A minibinder for the loops of a DinB family protein

A proline, its ring set in a surface loop, was the landmark of this site on a DinB family protein from Chitinophagaceae. The binder, 66 residues long, met that loop and another with two helices and nearby loops of its own. Every structure and binding outcome here came from a computer model, and nothing was measured experimentally.

The target, possibly one domain of the protein: MKITQLIAAHLQEAFEGNNWSDVNVKDTLDGITFRQATHVTNASPNTIAALLYHMTFYNKAIKQRLQGIEPEISAANGFDLQPITSEHDWVQLKKNAFDTVNELASAIRDFPDERLPEESPVGKGSFYKKLQGVIEHNYYHLGQIVILKNLIKKSQVD

The starting binder: MMSLREFILLAVLSYKHDGISSEALAKIVAQNYPLYKGKDIPLDEEEIAKIIKELYKENGVKDREQ

Folding the sequences together gives this model.
């Protein structure tokens, strides 16, 4: 059994299926319309859509690093989502998020276990540390999305 | 409803651990405050960025360089 298979499964559980936190992206976003996903709450200027875009941005960046490609990271740090103006735009953003995390999971499964302790070329720890970090990053922002969803549902009680 | 100043402070506190530059956060504020208020409000991103830079300094937030 490969450690990278365990890491990839752990990442995918944040998006779909059962995990320790009892929350995942798929179930959290179920029934969220584009108007809800772009609604600005009292909790933050950030929106559900912007957070999902940001998670996807970093999932793509980490996939590129595993493949030996240096990702382009601007000063906006993945918070440069273009306006979502339709349900179609929102559906496409969600599709891209799931496609990207599954592509990252595949790249993780293909990554050699013996390289996990190596220092990554970008620095800031081993490949193992970086992969655990991307899982942490997805759960951190999923928690923010859950709070925003709760606020949106509260504000829509008549 | 939050004033612009309150919204800027909330933005700084909300993003302080996300590594976003003051300029990029100012763009988010300028785009989203009118949406929050439900009306078209012309905002000066450079003035907002200046306020954000001061709040970053006061709250120990490292500004991301370009």
């Amino acid at each position: 059994m490969k450690i990278t298979q365990l890491i990839a499964a752990h990442l995918q559980e944040a998006f779909e299926g059962n995990n320790w936190s009892d929350v995942n992206v798929k179930d959290t976003l179920d029934g969220i319309t584009f108007r809800q996903a772009t609604h600005v709450t009292n909790a933050s200027p950030n929106t559900i859509a912007a957070l999902l875009y940001h998670m996807t941005f970093y999932n793509k960046a980490i996939k590129q690093r595993l493949q030996g490609i240096e990702p382009e990271i601007s000063a906006a740090n993945g918070f440069d989502l273009q306006p979502i103006t339709s349900e179609h735009d929102w559906v496409q953003l969600k599709k891209n998020a799931f496609d990207t995390v599954n592509e990252l999971a595949s790249a993780i499964r293909d990554f050699p276990d013996e390289r996990l302790p190596e220092e990554s070329p970008v620095g800031k720890g081993s490949f193992y540390k970086k992969l655990q970090g991307v899982i942490e990053h997805n759960y951190y922002h999923l928690g923010q999305i859950v709070i925003l969803k709760n606020l949106i549902k509260k504000s829509q009680v008549d | 409803m939050m004033s612009l100043r309150e919204f800027i402070l909330l933005a700084v506190l909300s993003y302080k651990h996300d590594g976003i530059s003051s300029e990029a956060l100012a763009k988010i504020v300028a785009q989203n405050y009118p949406l929050y208020k439900g009306k078209d409000i012309p905002l000066d991103e450079e003035e907002i960025a200046k306020i954000i830079k001061e709040l970053y300094k006061e709250n120990g937030v490292k500004d991301r360089e370009q």

That proline was the target's Pro45, with Val40 nearby, while the other loop offered Ala75, Ala76, Asn77 and Phe79. In each round a script mutated the template, meaning the best design so far. Mutated residues always belonged to the binder, and their partners to the target.

Round one combined Phe7Ile/Asp18Phe. Phe7, in the first helix, lay against Val40 and Pro45, while the loop residue Asp18 touched Phe79 and hydrogen-bonded to Asn77 through backbone. The pair was predicted to diminish binding, and no reliable pose emerged. Losing an aromatic face or adding one in the loop could each have been responsible.

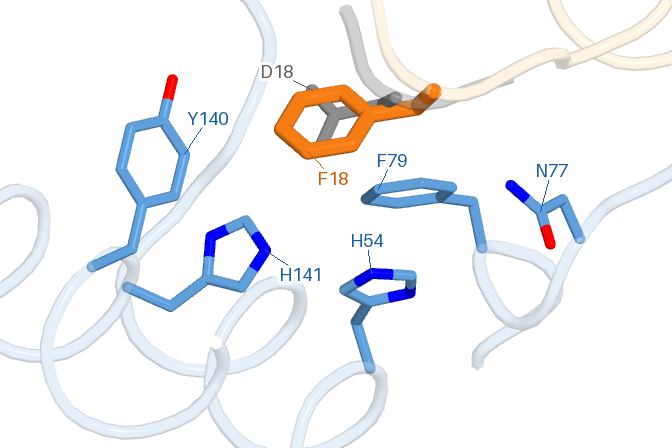
Asp18Phe near target Asn77, Phe79 and His141, with the old side chain gray, the new one orange and target residues blue. These views use one predicted model apiece and draw its polar contacts as dashes; the description keeps to bonds found in a majority of the models.

Round two tried Ser21Ala, at a loop residue that rested on Ala75 and shared a backbone-to-backbone hydrogen bond with it. It scored level with the template, which stayed. Alanine kept both interactions, suggesting that the hydroxyl was dispensable, although Arg64 lost its bond to the Ser74 backbone.

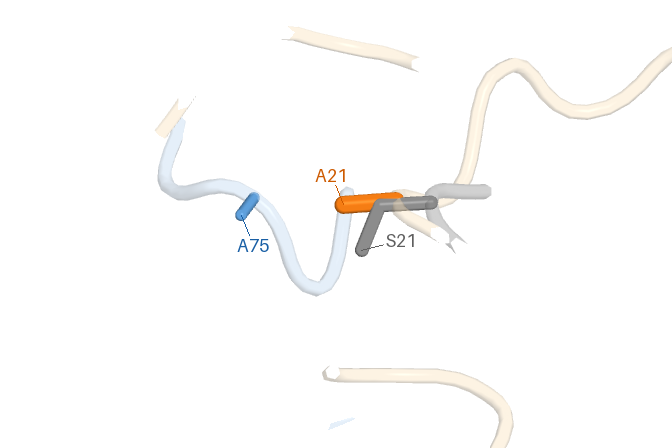
Ser21Ala beside target Ala75.

Round three brought Ser21Phe/Tyr36Lys/Arg64Tyr. Ser21 sat on Ala75, and Tyr36, in the second helix, covered Val40 and hydrogen-bonded to Asn42. Arg64, in the tail, lay along Ala75 and Asn77 and bonded to the Ser74 backbone. The variant underperformed in silico and could not be placed with confidence. With both target loops affected, no single cause stood out.

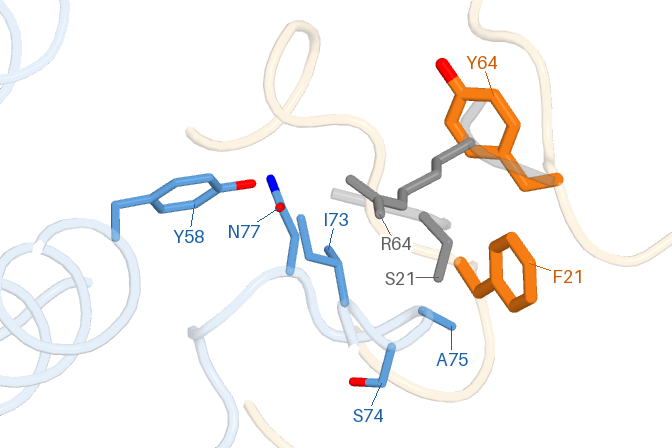
Arg64Tyr and Ser21Phe near target Ser74, Ala75 and Asn77.

Round four, Tyr36Trp/Arg64Tyr/Gln66Ser, again replaced the partners of Val40 and Ser74, along with a terminal glutamine that had no lasting contact. It scored below the template, its pose uncertain. Arg64Tyr was shared with the previous round, making it a suspect, but Tyr36 had also changed both times.

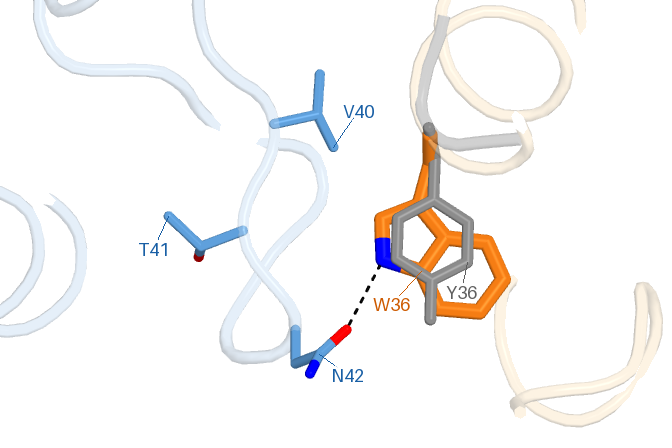
Tyr36Trp beside target Val40, Thr41 and Asn42.

Round five paired Tyr15Glu/Arg64Gln. Tyr15, in the first helix, packed against Pro45, Asn46 and Phe79 and hydrogen-bonded to Asn46, while Arg64 held the Ser74 loop. This was predicted to be damaging, and gave no dependable complex. A charge between two nonpolar rings was a plausible cause, as was the loss of arginine's reach.

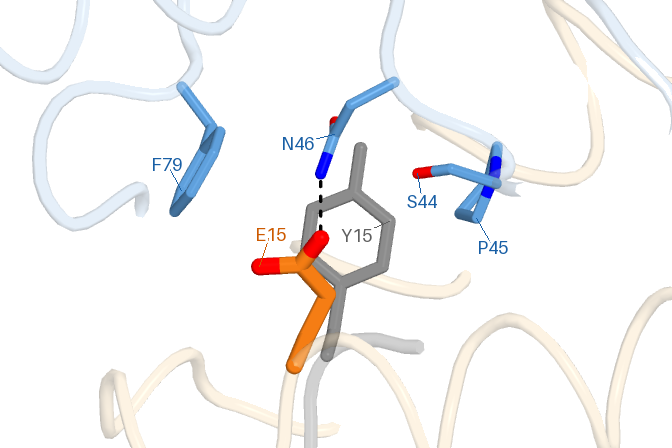
Tyr15Glu among target Pro45, Asn46 and Phe79.

Round six made only Ala11Glu, where a methyl group on the first helix rested against Pro45. The variant scored far below the template, with no settled pose. Glutamate was probably too large for the spot, and a proline ring offered nothing to compensate a buried charge.

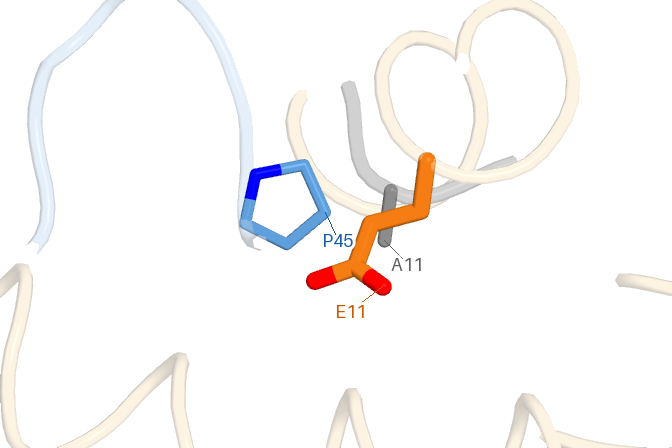
Ala11Glu facing target Pro45.

Round seven introduced Gly19Tyr/Ile28Val. Gly19, in a loop, grazed Asn77, and Ile28, in the second helix, brushed Pro45 and Phe79. Together they were predicted to boost binding, and the variant became the template. Tyr19 only skimmed Ala75 and Asn77, and Val28 only Phe79, so the contacts did not explain the gain.

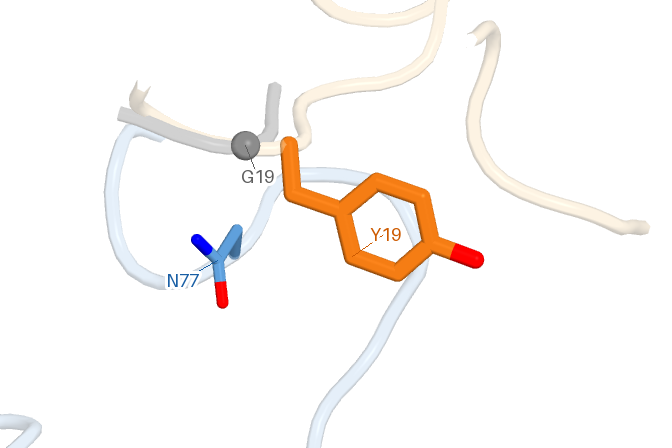
Gly19Tyr near target Asn77.

Round eight tested Tyr19Asn/Ser21Phe/Val28Phe, changing those two lightly touching residues and the serine on Ala75. It was predicted to be severely damaging, and no trustworthy pose was found. Either phenylalanine might have crowded the interface, though the removal of Tyr19 could also have counted.

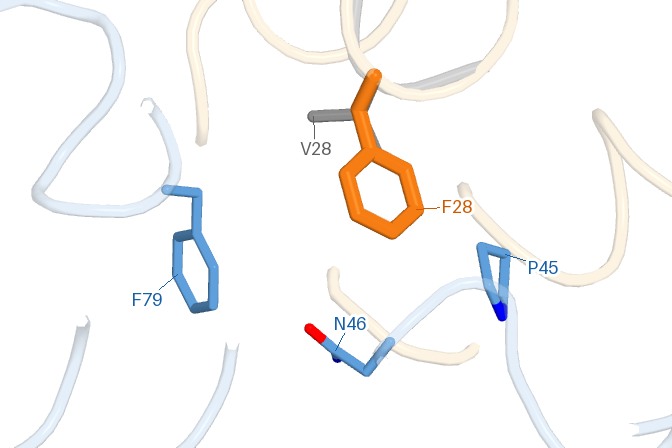
Val28Phe, laid onto the template's pose, near target Pro45, Asn46 and Phe79.

Round nine was Asn32Gln. From the second helix, Asn32 touched Val40 and hydrogen-bonded to the Pro45 backbone. Glutamine outperformed it in silico and was carried forward. The partners were unchanged, so perhaps the extra methylene simply let the side chain settle with less strain.

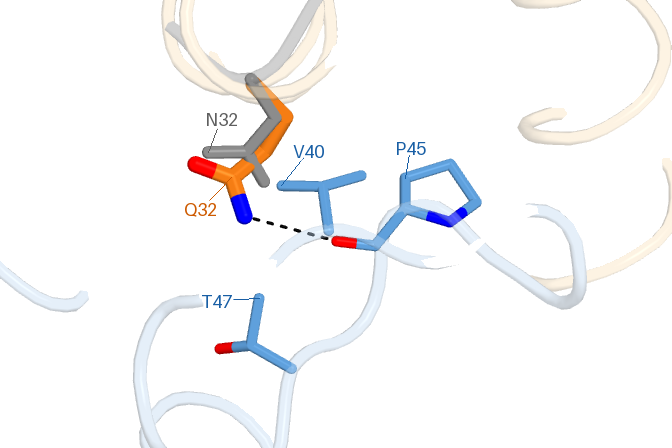
Asn32Gln with target Val40, Pro45 and Thr47.

Round ten revisited that spot between Val40 and the Pro45 backbone with Gln32Phe. Predicted binding diminished sharply, and the binder's placement became uncertain. Phenylalanine could not make the hydrogen bond, and its rigid ring probably needed more room than was available.

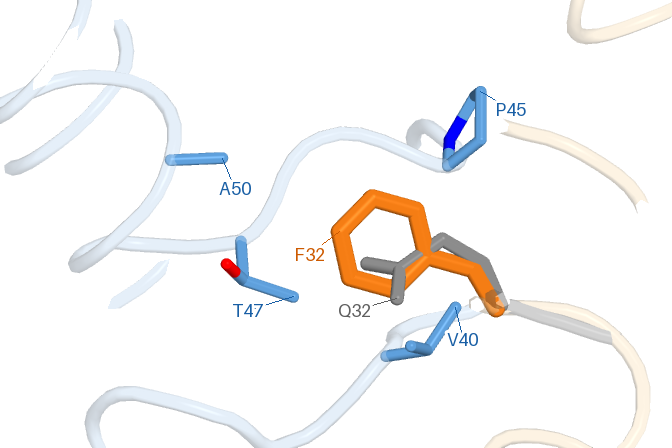
Gln32Phe near target Val40, Pro45, Thr47 and Ala50.

Round eleven combined Ile20Leu/Leu35Glu/Tyr36Pro. The loop residue Ile20 nestled against Ala76 and Phe79, Leu35 skimmed Thr38 and Val40, and Tyr36 engaged Val40 and Asn42. The trio underperformed badly in silico, without a credible pose. Proline removed an aromatic contact and may have distorted the second helix, but its effect was not isolated.

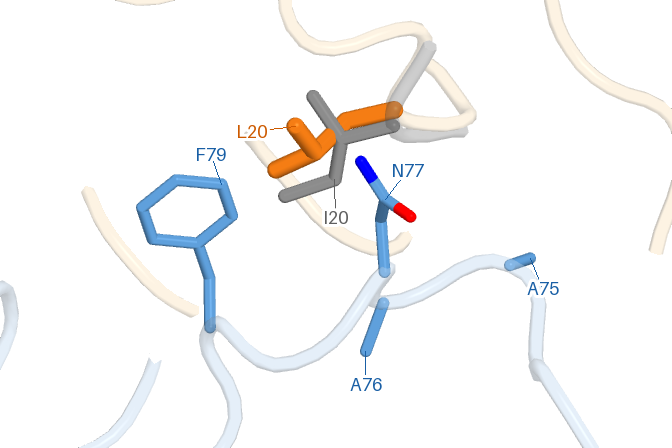
Ile20Leu beside target Ala75, Ala76, Asn77 and Phe79.

Round twelve made Leu10Gln/Tyr19Gly. Leu10, in the first helix, spanned Ala43, Ser44 and Pro45, while Tyr19 lightly met Ala75 and Asn77. The result scored below the template. Gln10 touched Ala43 and hydrogen-bonded to its backbone but let go of Ser44 and Pro45, and Gly19 kept the same faint contacts. The new bond may have been a poor trade for nonpolar coverage, although losing the tyrosine could also have mattered.

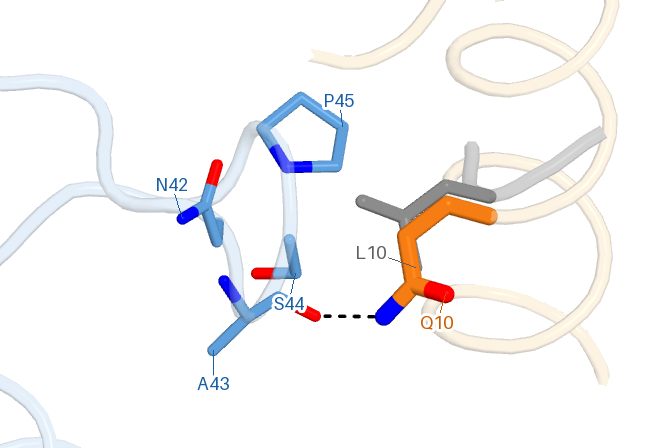
Leu10Gln along target Asn42, Ala43, Ser44 and Pro45.

Round thirteen tried Leu35Ser, where the second helix just reached Thr38 and Val40. It was predicted to be tolerated, with no clear gain, and the template kept leucine. Serine still grazed Val40, consistent with a rim position that contributed little.

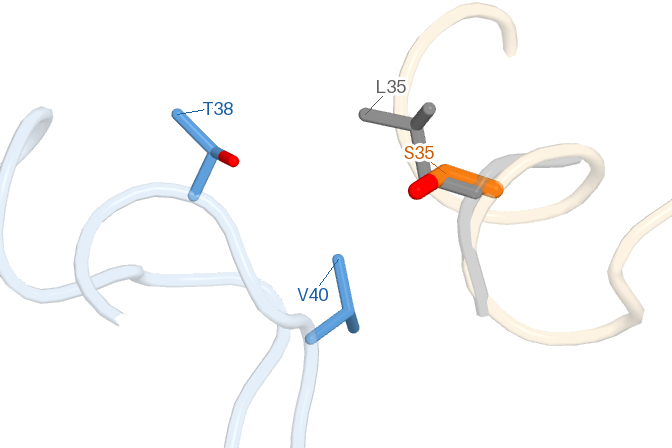
Leu35Ser near target Thr38 and Val40.

Round fourteen, Tyr15Met, replaced the ring that lay against Pro45, Asn46 and Phe79. It was predicted to be advantageous and entered the template. Methionine kept that packing without tyrosine's hydrogen bond to Asn46, while Leu10 slipped off Pro45. A flexible nonpolar chain seemed to suit this hollow, in keeping with the earlier doubt about glutamate.

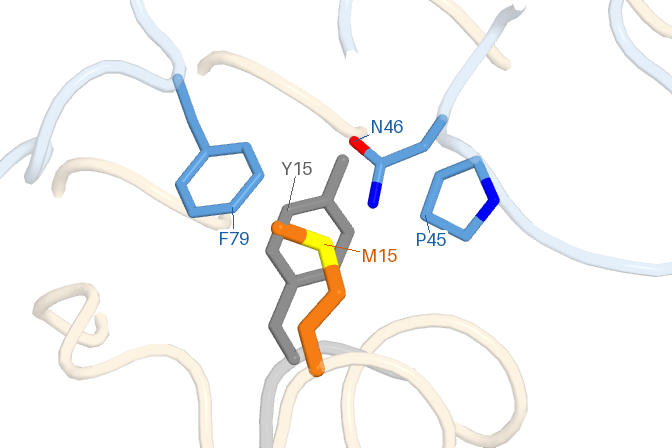
Tyr15Met among target Pro45, Asn46 and Phe79.

Round fifteen brought Met1Ser/Gln32Ala/Glu65Ser. Met1 had no persistent partner, Gln32 touched Val40 and bonded to the Pro45 backbone, and Glu65 brushed Ala75. The variant scored above the template and replaced it. Neither serine held a steady contact, but Ala32 packed against both Val40 and Pro45. Val28 now rested on Pro45, Leu35 on Val40 and Arg64 on Asn77. Hydrogen bonds were lost at position 32, from Tyr36 to Asn42, and from Arg64 to the Ile73 backbone. Alanine may have let the second helix sit closer, though the credit belonged to the set.

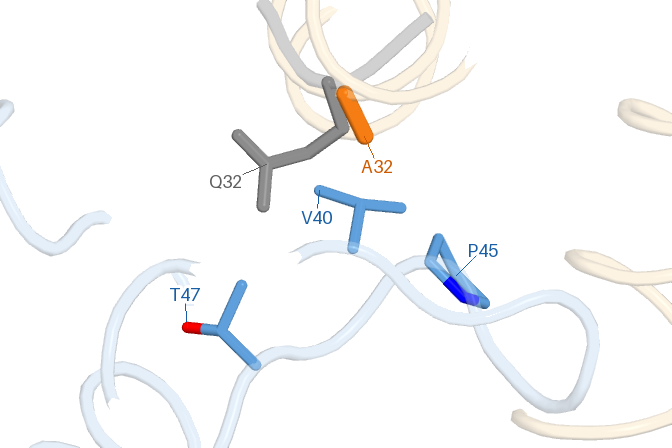
Gln32Ala with target Val40, Pro45 and Thr47.

Round sixteen made Phe7Gln, at the ring covering Val40 and Pro45. The variant fell far below the template in silico and was dropped. Gln7 held no steady contact, and Met2 left Asn42, Leu10 left Ser44 and Met15 left Pro45. Ser14 instead met Ser44, and Tyr33 met Val40 and Pro45. That rearrangement suggested the phenylalanine had anchored the first helix, a role isoleucine may also have failed to fill in round one.

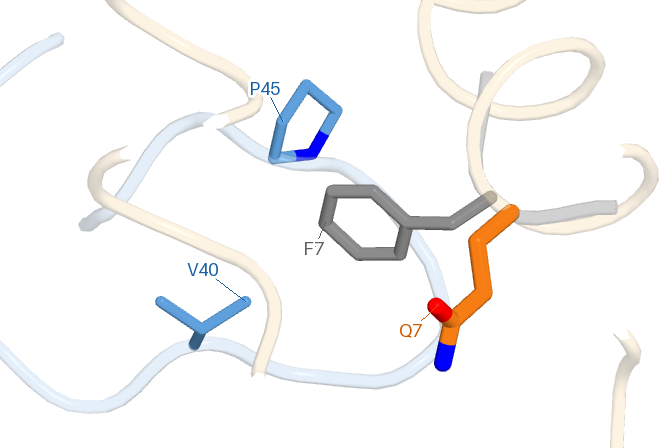
Phe7Gln beside target Val40 and Pro45.

The best design came from round fifteen and carried Met1Ser/Tyr15Met/Gly19Tyr/Ile28Val/Asn32Ala/Glu65Ser. It scored far above the starting binder, with a confidently modelled interface.

Its sequence: SMSLREFILLAVLSMKHDYISSEALAKVVAQAYPLYKGKDIPLDEEEIAKIIKELYKENGVKDRSQ

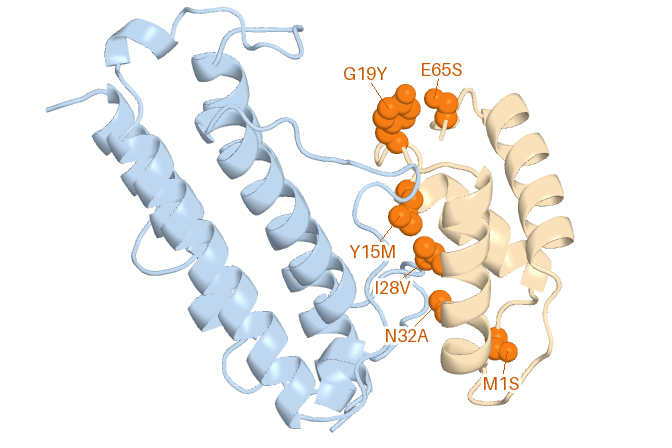
The final complex, target pale blue and binder pale orange, with side chains that differ from the start as orange spheres.

What the predictions favored was a close, nonpolar fit around the target's Pro45 and Val40. On the binder, that meant an aromatic ring at position 7, a small alanine at 11 and a flexible methionine at 15, reaching to Phe79. Leu10 covered Ala43 and Ser44, while Val28, Ala32 and Tyr36 closed in from the second helix. Position 32 accepted an amide or, in combination, alanine, and position 35 was forgiving. On the other target loop, the best design kept Ile20 against Ala76 and Phe79, backbone hydrogen bonds from Asp18 and a small residue at 21, and Arg64 reaching Ser74 and Asn77. The evidence for keeping Asp18, Ile20, Tyr36 and Arg64 was weaker, since they changed only in combinations.

The predictions argued most clearly against glutamine at 7, glutamate at 11 and phenylalanine at 32. Around this proline, they favored snug packing over charge, excess bulk or the preservation of every hydrogen bond.